# Shaping a minibinder against a Clostridium MarR-type protein

The starting design is an 82-residue minibinder with four helices. It sits against a mostly helical surface of its target, an HTH MarR-type domain-containing protein from an unclassified Clostridium.

Target sequence: MEQEKYEQLVENLFLIMPLLKKKLVKQDLYSEEMDLSPSHIHILLALEEMGSLSISELAKTVMVSKTNMTPLIQKLIDKNYVERTYDKKDRRYIHISLTEAGNGFLENHKALVINGLKGKIAKFNEEELEKFLISLEALKKLLNNIE

Starting design: SFDRRTLEDGFVFGLFYGDSDDEENRRQLKQGIDAFVKEAEERFKGNEKIIEIIRRHRALAKTPEQKASYLAALSAILLLFA

Computed backbone of the complex, before any changes:
Amino acid sequence: MEQEKYEQLVENLFLIMPLLKKKLVKQDLYSEEMDLSPSHIHILLALEEMGSLSISELAKTVMVSKTNMTPLIQKLIDKNYVERTYDKKDRRYIHISLTEAGNGFLENHKALVINGLKGKIAKFNEEELEKFLISLEALKKLLNNIE
Amino acid sequence: SFDRRTLEDGFVFGLFYGDSDDEENRRQLKQGIDAFVKEAEERFKGNEKIIEIIRRHRALAKTPEQKASYLAALSAILLLFA
């Protein structure tokens, strides 16, 4: 019984993710004017969370080979979104960190993502919105009961 | 092998970012999925039903969007159950 429920949850995670991606997250959140790939955005988000990272640490975090990382980082440097800094204790070690412009870009990008989600939800009619609210409230009650 | 940070980045990449149809993204998806499936098969070793579900959905994911969704789901499974 417990094992069968875990199998159902695993199955349902595989089934719900494409719906979430297609219905709520949709590619329309990107602007072609950014001239950046998803890999570039992933690097910027990792640096925002972690502060500064070496190229080796970034490659591991964003699942990109060190060879492929170099041109990605160079483009971000060329756009002035990241900068190289040298380790104060050992100048042979290079760290990558966000610039002020990089942080500003991420704040604008996050605002575009949030506004896109609001636009999808705004297309709900009154009945759909009520069902969504009821479903979220039920989930909140369940999560609050887990100790 | 994999830490929580790696799994969280796989989830974010798969859900929000990994669906473009270009060579760089296809390569990144392949590398990520290969690594995460290997990790999942280690963590779920002995649980043949869950491994079968993981493999079946991998085989169904053909487009970049489907592969990105698959990676997000597998990341969530590893975060929650393993």

The binder's first helix reaches target Lys21, Val25 and His42, while its second meets Ser39 and the loop around Met63. Its third and fourth helices lie along the target's N-terminal helix, gathering around Val10, Phe14 and Met17.

Every structure and change in binding described here is computed rather than measured. Each round makes replacements in the current lead, initially the starting design.

## Round 1: Ser20Lys

Put simply, Ser20Lys is predicted to leave the binder holding on about as tightly as before. The serine, in a binder loop, only grazes target Pro38. The longer lysine rests against it, but brings no clear benefit and is not kept.

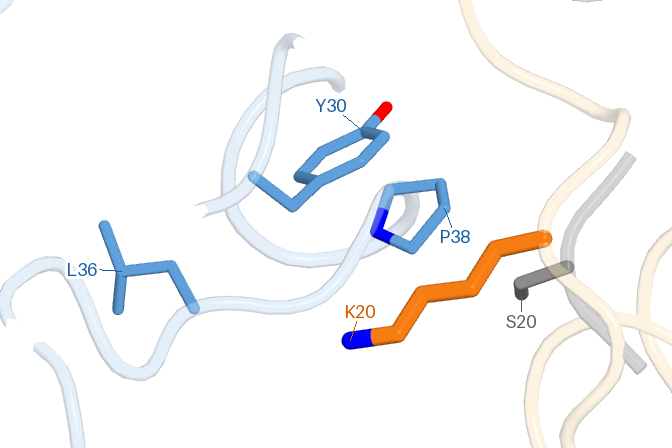
Ser20Lys near target Tyr30, Leu36 and Pro38, with the old side chain gray, the new one orange and target residues blue. The close-ups each come from a single predicted structure, whose polar contacts are dashed; the text follows the consensus of the predictions, so the two can differ.

## Round 2: Phe16Glu/Ile77Trp

Phe16Glu/Ile77Trp underperforms the current lead in predicted binding. Originally, binder Phe16 touches target Val25, and Ile77 nestles among target Val10, Leu13 and Phe14. The variant cannot be placed reliably, so its contacts are unknown. Charge at one greasy site or bulk at the other could be responsible, and both replacements are dropped.

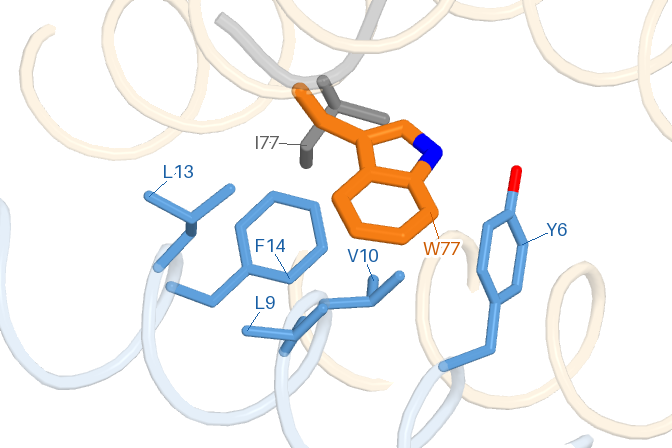
Ile77Trp beside target Val10, Leu13 and Phe14.

## Round 3: Ile50Leu

Computationally, the Ile50Leu binder binds comparably to the current lead. In the third helix, isoleucine skims target Gln3, Glu7 and Val10, whereas leucine settles against Val10. Either hydrophobic shape seems acceptable, and isoleucine stays.

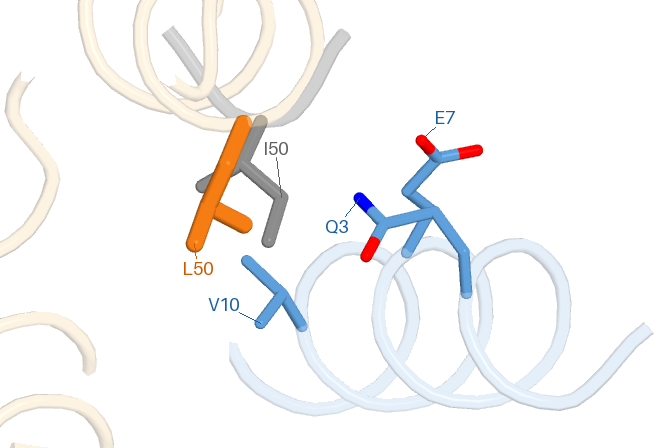
Ile50Leu near target Gln3, Glu7 and Val10.

## Round 4: Arg5Gln/Asp19Trp

Arg5Gln/Asp19Trp appears to have little effect on modelled binding. Binder position 5 loses its contact with target Met50. Loop position 19 trades a salt bridge to target Lys21 for packing against Lys21, Lys26 and Tyr30. Gains and losses may cancel, and the lead is unchanged.

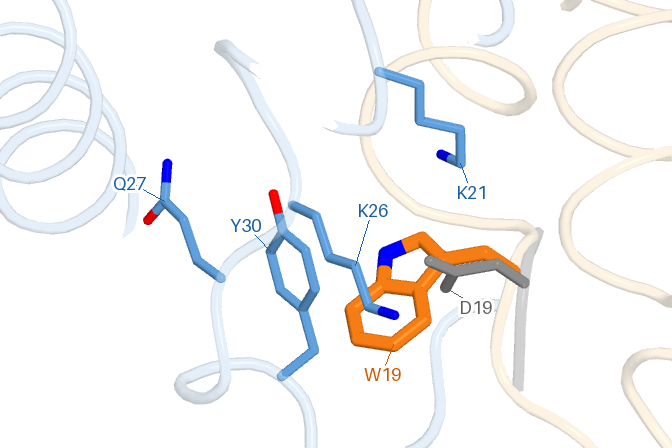
Asp19Trp beside target Lys21, Lys26 and Tyr30.

## Round 5: Glu65Tyr

In terms of predicted binding, Glu65Tyr is neither a gain nor a loss. The fourth-helix glutamate leans on target Lys21. Tyrosine also reaches Pro18 and Lys22, hydrogen bonding to their backbones. The contacts do not explain why this fails to help, and glutamate remains.

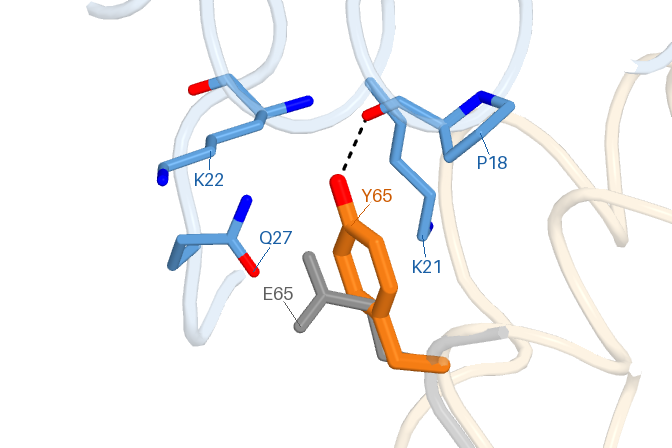
Glu65Tyr with target Pro18, Lys21 and Lys22.

## Round 6: Leu15Ala

Leu15Ala is expected to make the binder stick less tightly. In the first helix, leucine lies against target Lys21 and Val25. Alanine keeps the backbone hydrogen bond to Lys21 but loses that packing, suggesting that hydrophobic reach matters here. Leucine stays.

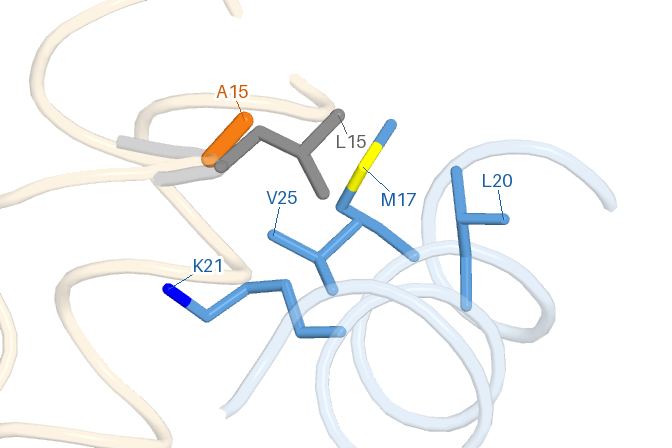
Leu15Ala facing target Met17, Leu20, Lys21 and Val25.

## Round 7: Arg5Gln

On its own, Arg5Gln roughly matches the current lead in predicted binding. The first-helix arginine rests on target Met50, while glutamine only brushes Glu49 and Met50. That packing seems dispensable in this design, but the replacement is not adopted.

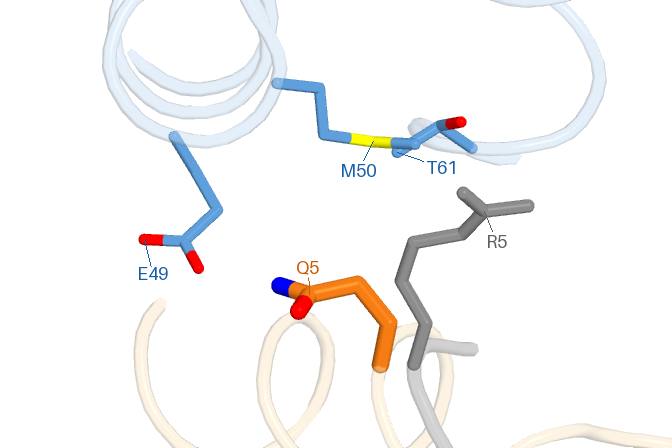
Arg5Gln near target Glu49, Met50 and Thr61.

## Round 8: Glu23Pro

The binder carrying Glu23Pro is computed to bind much like the current lead. Neither residue makes lasting contact with the target. Proline often disrupts helices, but is probably tolerated here because it sits near the start of the second one. The lead stands.

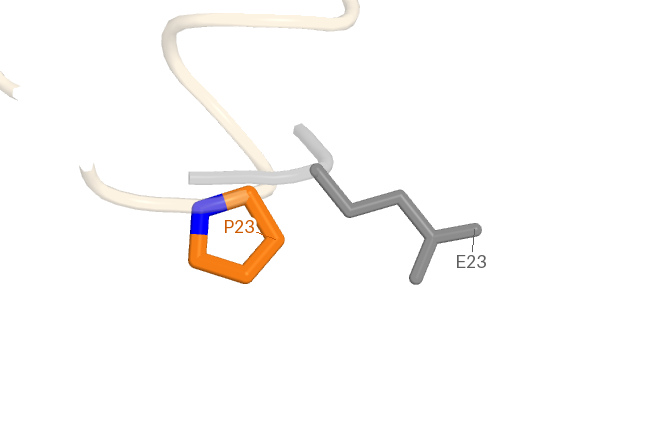
Glu23Pro, with no target residue close enough to be drawn.

## Round 9: Ser20Met/Ala76Phe

Ser20Met/Ala76Phe appears to leave predicted binding about where it is. The small original residues hardly reach the target. Methionine now meets target Tyr30 and Pro38, and the fourth-helix phenylalanine meets Leu13. Extra hydrophobic contact is apparently not enough in itself, and neither is kept.

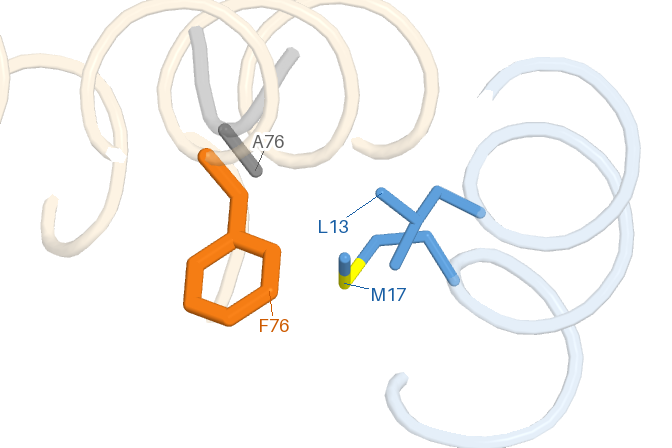
Ala76Phe beside target Leu13 and Met17.

## Round 10: Gly32Met

For predicted binding, Gly32Met is a large improvement over the current lead. Glycine, in the second helix, scarcely reaches target Met63. Methionine fits against both His42 and Met63, plausibly filling empty space with its flexible, nonpolar side chain. It also favors helices more than glycine does.

Elsewhere, binder Phe2 gains contact with target Met63 and binder Asp9 hydrogen bonds to His42, although binder Tyr17 leaves target Pro38. This design becomes the current lead.

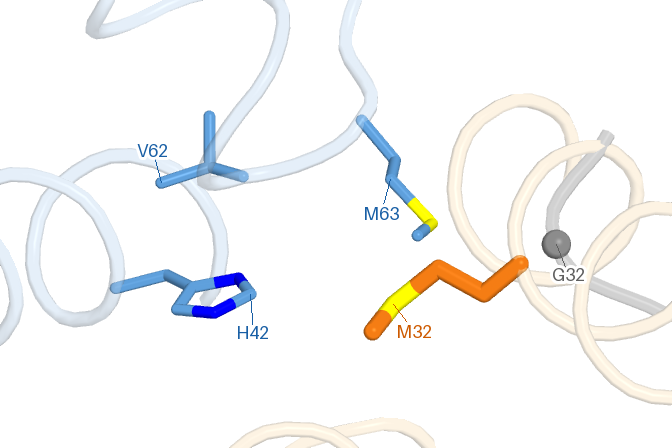
Gly32Met with target His42, Val62 and Met63.

## Round 11: Thr6Tyr/Tyr70Phe

Thr6Tyr/Tyr70Phe is predicted to make the binder hold on far less tightly. Position 6 makes only glancing contact before and after, and position 70 keeps its ring against target Phe14. The newly acquired contacts of binder Phe2 and Asp9 disappear, which may contribute. Neither replacement can be singled out, and both are dropped.

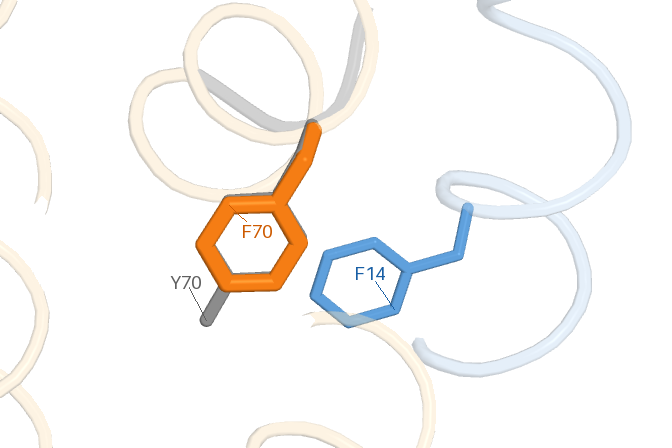
Tyr70Phe against target Phe14.

## Round 12: Ala35Val

Ala35Val comes out about level with the current lead in computed binding. Both side chains touch target Met63 from the second helix. Valine's extra bulk seems to fit without adding much, so alanine stays.

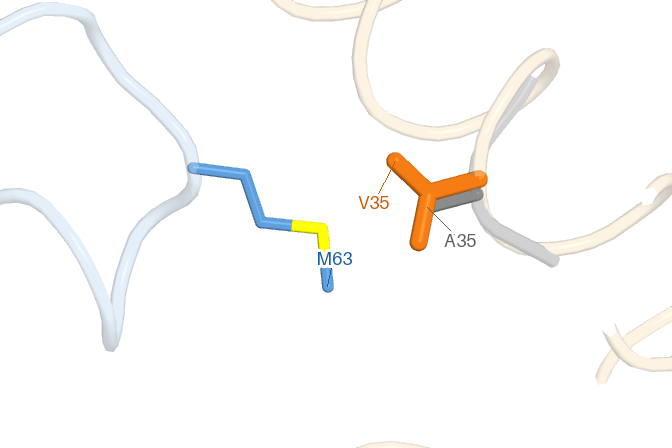
Ala35Val beside target Met63.

## Round 13: Phe16Lys/Ala68Ser

Computationally, the Phe16Lys/Ala68Ser binder binds far less favorably than the current lead. Binder Phe16 sits against target Val25 and Val113, whereas lysine abandons them and merely skims Pro38. The fourth-helix serine adds a hydrogen bond to target Lys21, but binder Leu15 loses its own.

Both charged replacements of Phe16 accompany setbacks, suggesting a need for a hydrophobic residue, though neither is tested alone. The pair is discarded.

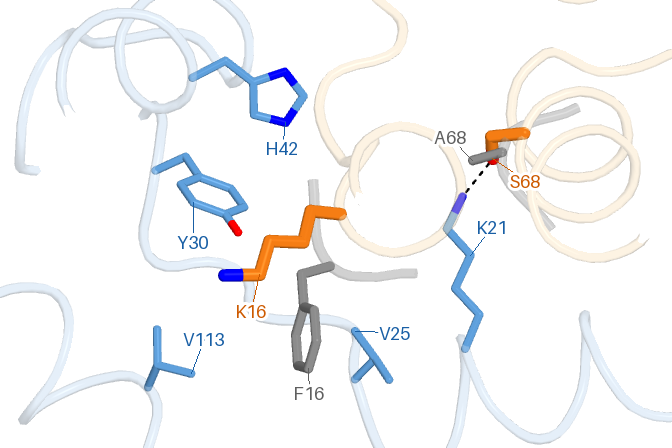
Phe16Lys/Ala68Ser with target Lys21, Val25 and Val113.

## Round 14: Gln31Phe/Ala72Tyr

Gln31Phe/Ala72Tyr appears to impair modelled binding severely. Phenylalanine firms up a faint contact with target Met63, and tyrosine extends alanine's contact with Met17 to Lys21. However, binder Asp9 loses its hydrogen bond to His42, and binder Phe11 and Leu15 come away from target Met17 and Leu20, respectively. Either ring might be displacing the first helix, and neither is kept.

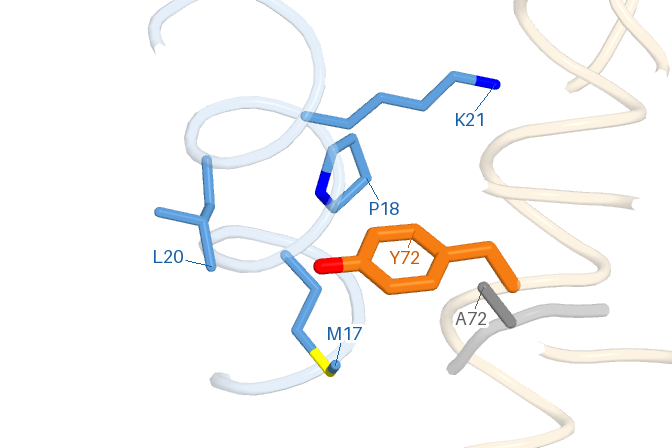
Ala72Tyr near target Met17, Pro18, Leu20 and Lys21.

## Round 15: Phe13Asn

In terms of predicted binding, Phe13Asn is a large step backward. The first-helix phenylalanine lies against target Pro38 and His42. With asparagine the binder shifts, and the new side chain hydrogen bonds to the backbones of target Thr61 and Met63. Those bonds apparently cannot make up for the ring's packing, so the lead stands.

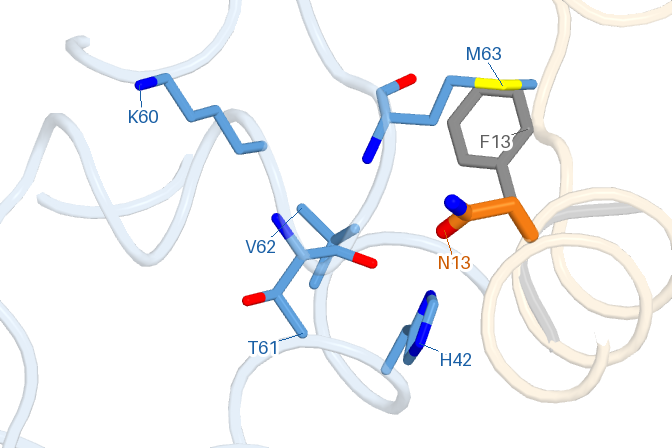
Phe13Asn near target His42, Thr61, Val62 and Met63, with the old binder overlaid on the new pose.

## Round 16: Phe13Arg

Put simply, Phe13Arg is expected to loosen the binder's grip greatly. Arginine touches target Met63 instead of Pro38 and His42, and binder Asp9 again loses its hydrogen bond. A short polar residue and a long charged one both fall short, suggesting that this site prefers a nonpolar ring. Phenylalanine stays.

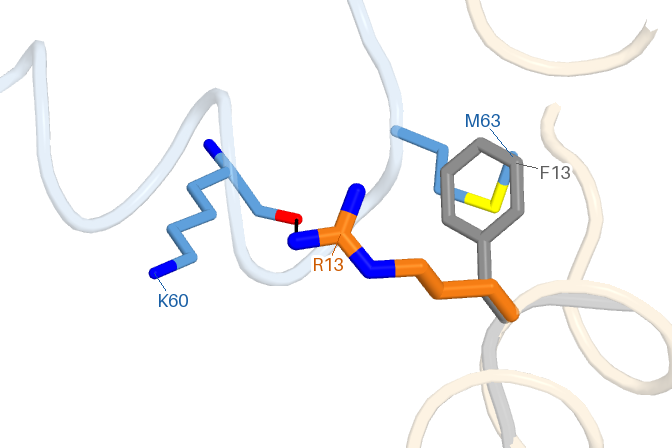
Phe13Arg near target Lys60 and Met63, with the old binder overlaid on the new pose.

## Round 17: Arg5Glu

Arg5Glu trails the current lead in predicted binding. In this lead, binder Arg5 touches target Met50 and forms a salt bridge with Glu49. Glutamate instead puts negative charges close together. Since neutral glutamine is tolerated in the starting design, repulsion is a likelier explanation than the loss of arginine alone. Arginine remains.

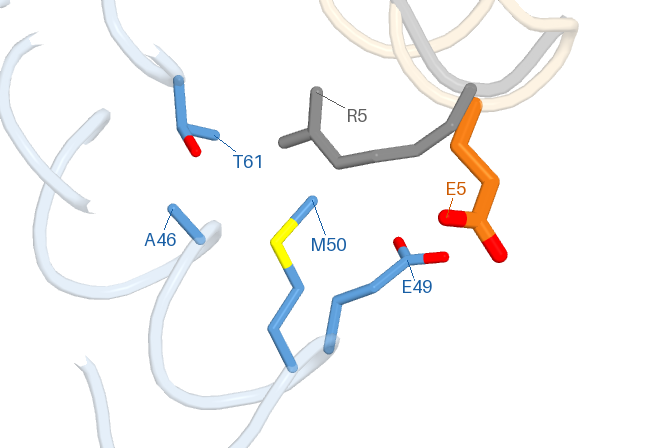
Arg5Glu beside target Glu49 and Met50.

## Round 18: Gln28Asn

The Gln28Asn binder is computed to bind less favorably than the current lead. From the second helix, glutamine hydrogen bonds to target Ser39, His42 and the Val62 backbone, and rests on Val64. Asparagine only grazes Ser39 and Val64. It offers the same amide on a chain one carbon shorter, so reach is probably the issue. Glutamine stays.

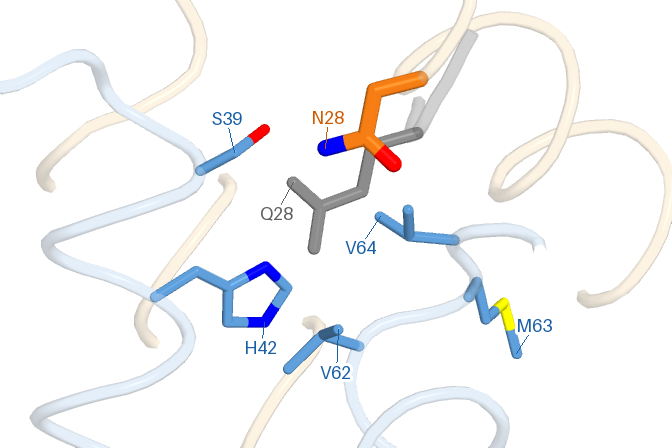
Gln28Asn among target Ser39, His42, Val62 and Val64.

## Round 19: Asp9Arg/Leu15Phe

Asp9Arg/Leu15Phe appears to improve predicted binding. Binder position 9 gives up its hydrogen bond to target His42 for a salt bridge with Glu49 and contact with Thr61. At position 15, phenylalanine keeps leucine's contacts with target Leu20, Lys21 and Val25 and adds Met17 and Leu24.

Complementary charge and broader hydrophobic coverage could each help, but their contributions cannot be separated. Both first-helix replacements are carried forward.

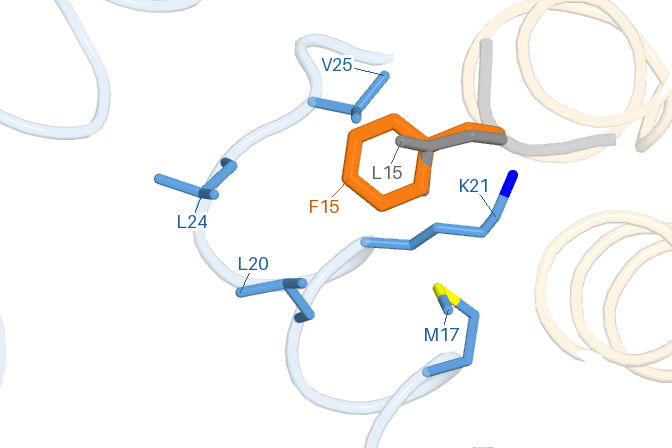
Leu15Phe among target Met17, Leu20, Lys21, Leu24 and Val25.

## What this target wants from a binder

The best design overall carries Asp9Arg/Leu15Phe/Gly32Met. It is predicted to bind far better than the starting design, and its interface is modelled with confidence.

Final design: SFDRRTLERGFVFGFFYGDSDDEENRRQLKQMIDAFVKEAEERFKGNEKIIEIIRRHRALAKTPEQKASYLAALSAILLLFA

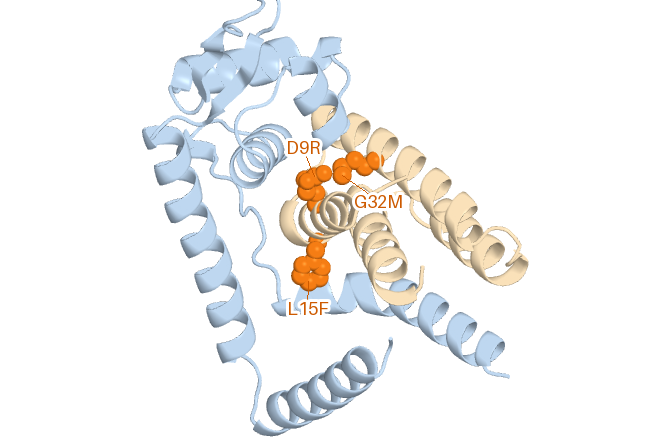
The final complex, with the target pale blue, the binder pale orange and the side chains that differ from the start as orange spheres.

The predictions favor hydrophobic side chains at particular sites. The clearest is binder Met32, against target His42 and Met63. On the first helix, they favor Phe13 against target Pro38 and His42, a large nonpolar residue at position 15 and, less certainly, Phe16 against target Val25. Binder Ile53, Ala73, Ile77 and Phe81 cover the target's N-terminal helix, though none is tested alone.

Among polar contacts, the predictions favor glutamine's full reach at binder position 28. Arginines at positions 5 and 9 complement target Glu49, although Arg9 is tested only alongside Phe15.

They argue against a negative charge at binder position 5, shorter side chains at 15 or 28, and polar residues at 13. Paired replacements also cast doubt on charge at 16, on new rings at 31 and 72 together, and on Thr6Tyr/Tyr70Phe. Added contact at positions 19, 20, 65 and 76 brings no clear predicted gain, so where a side chain packs seems to matter more than how much it touches.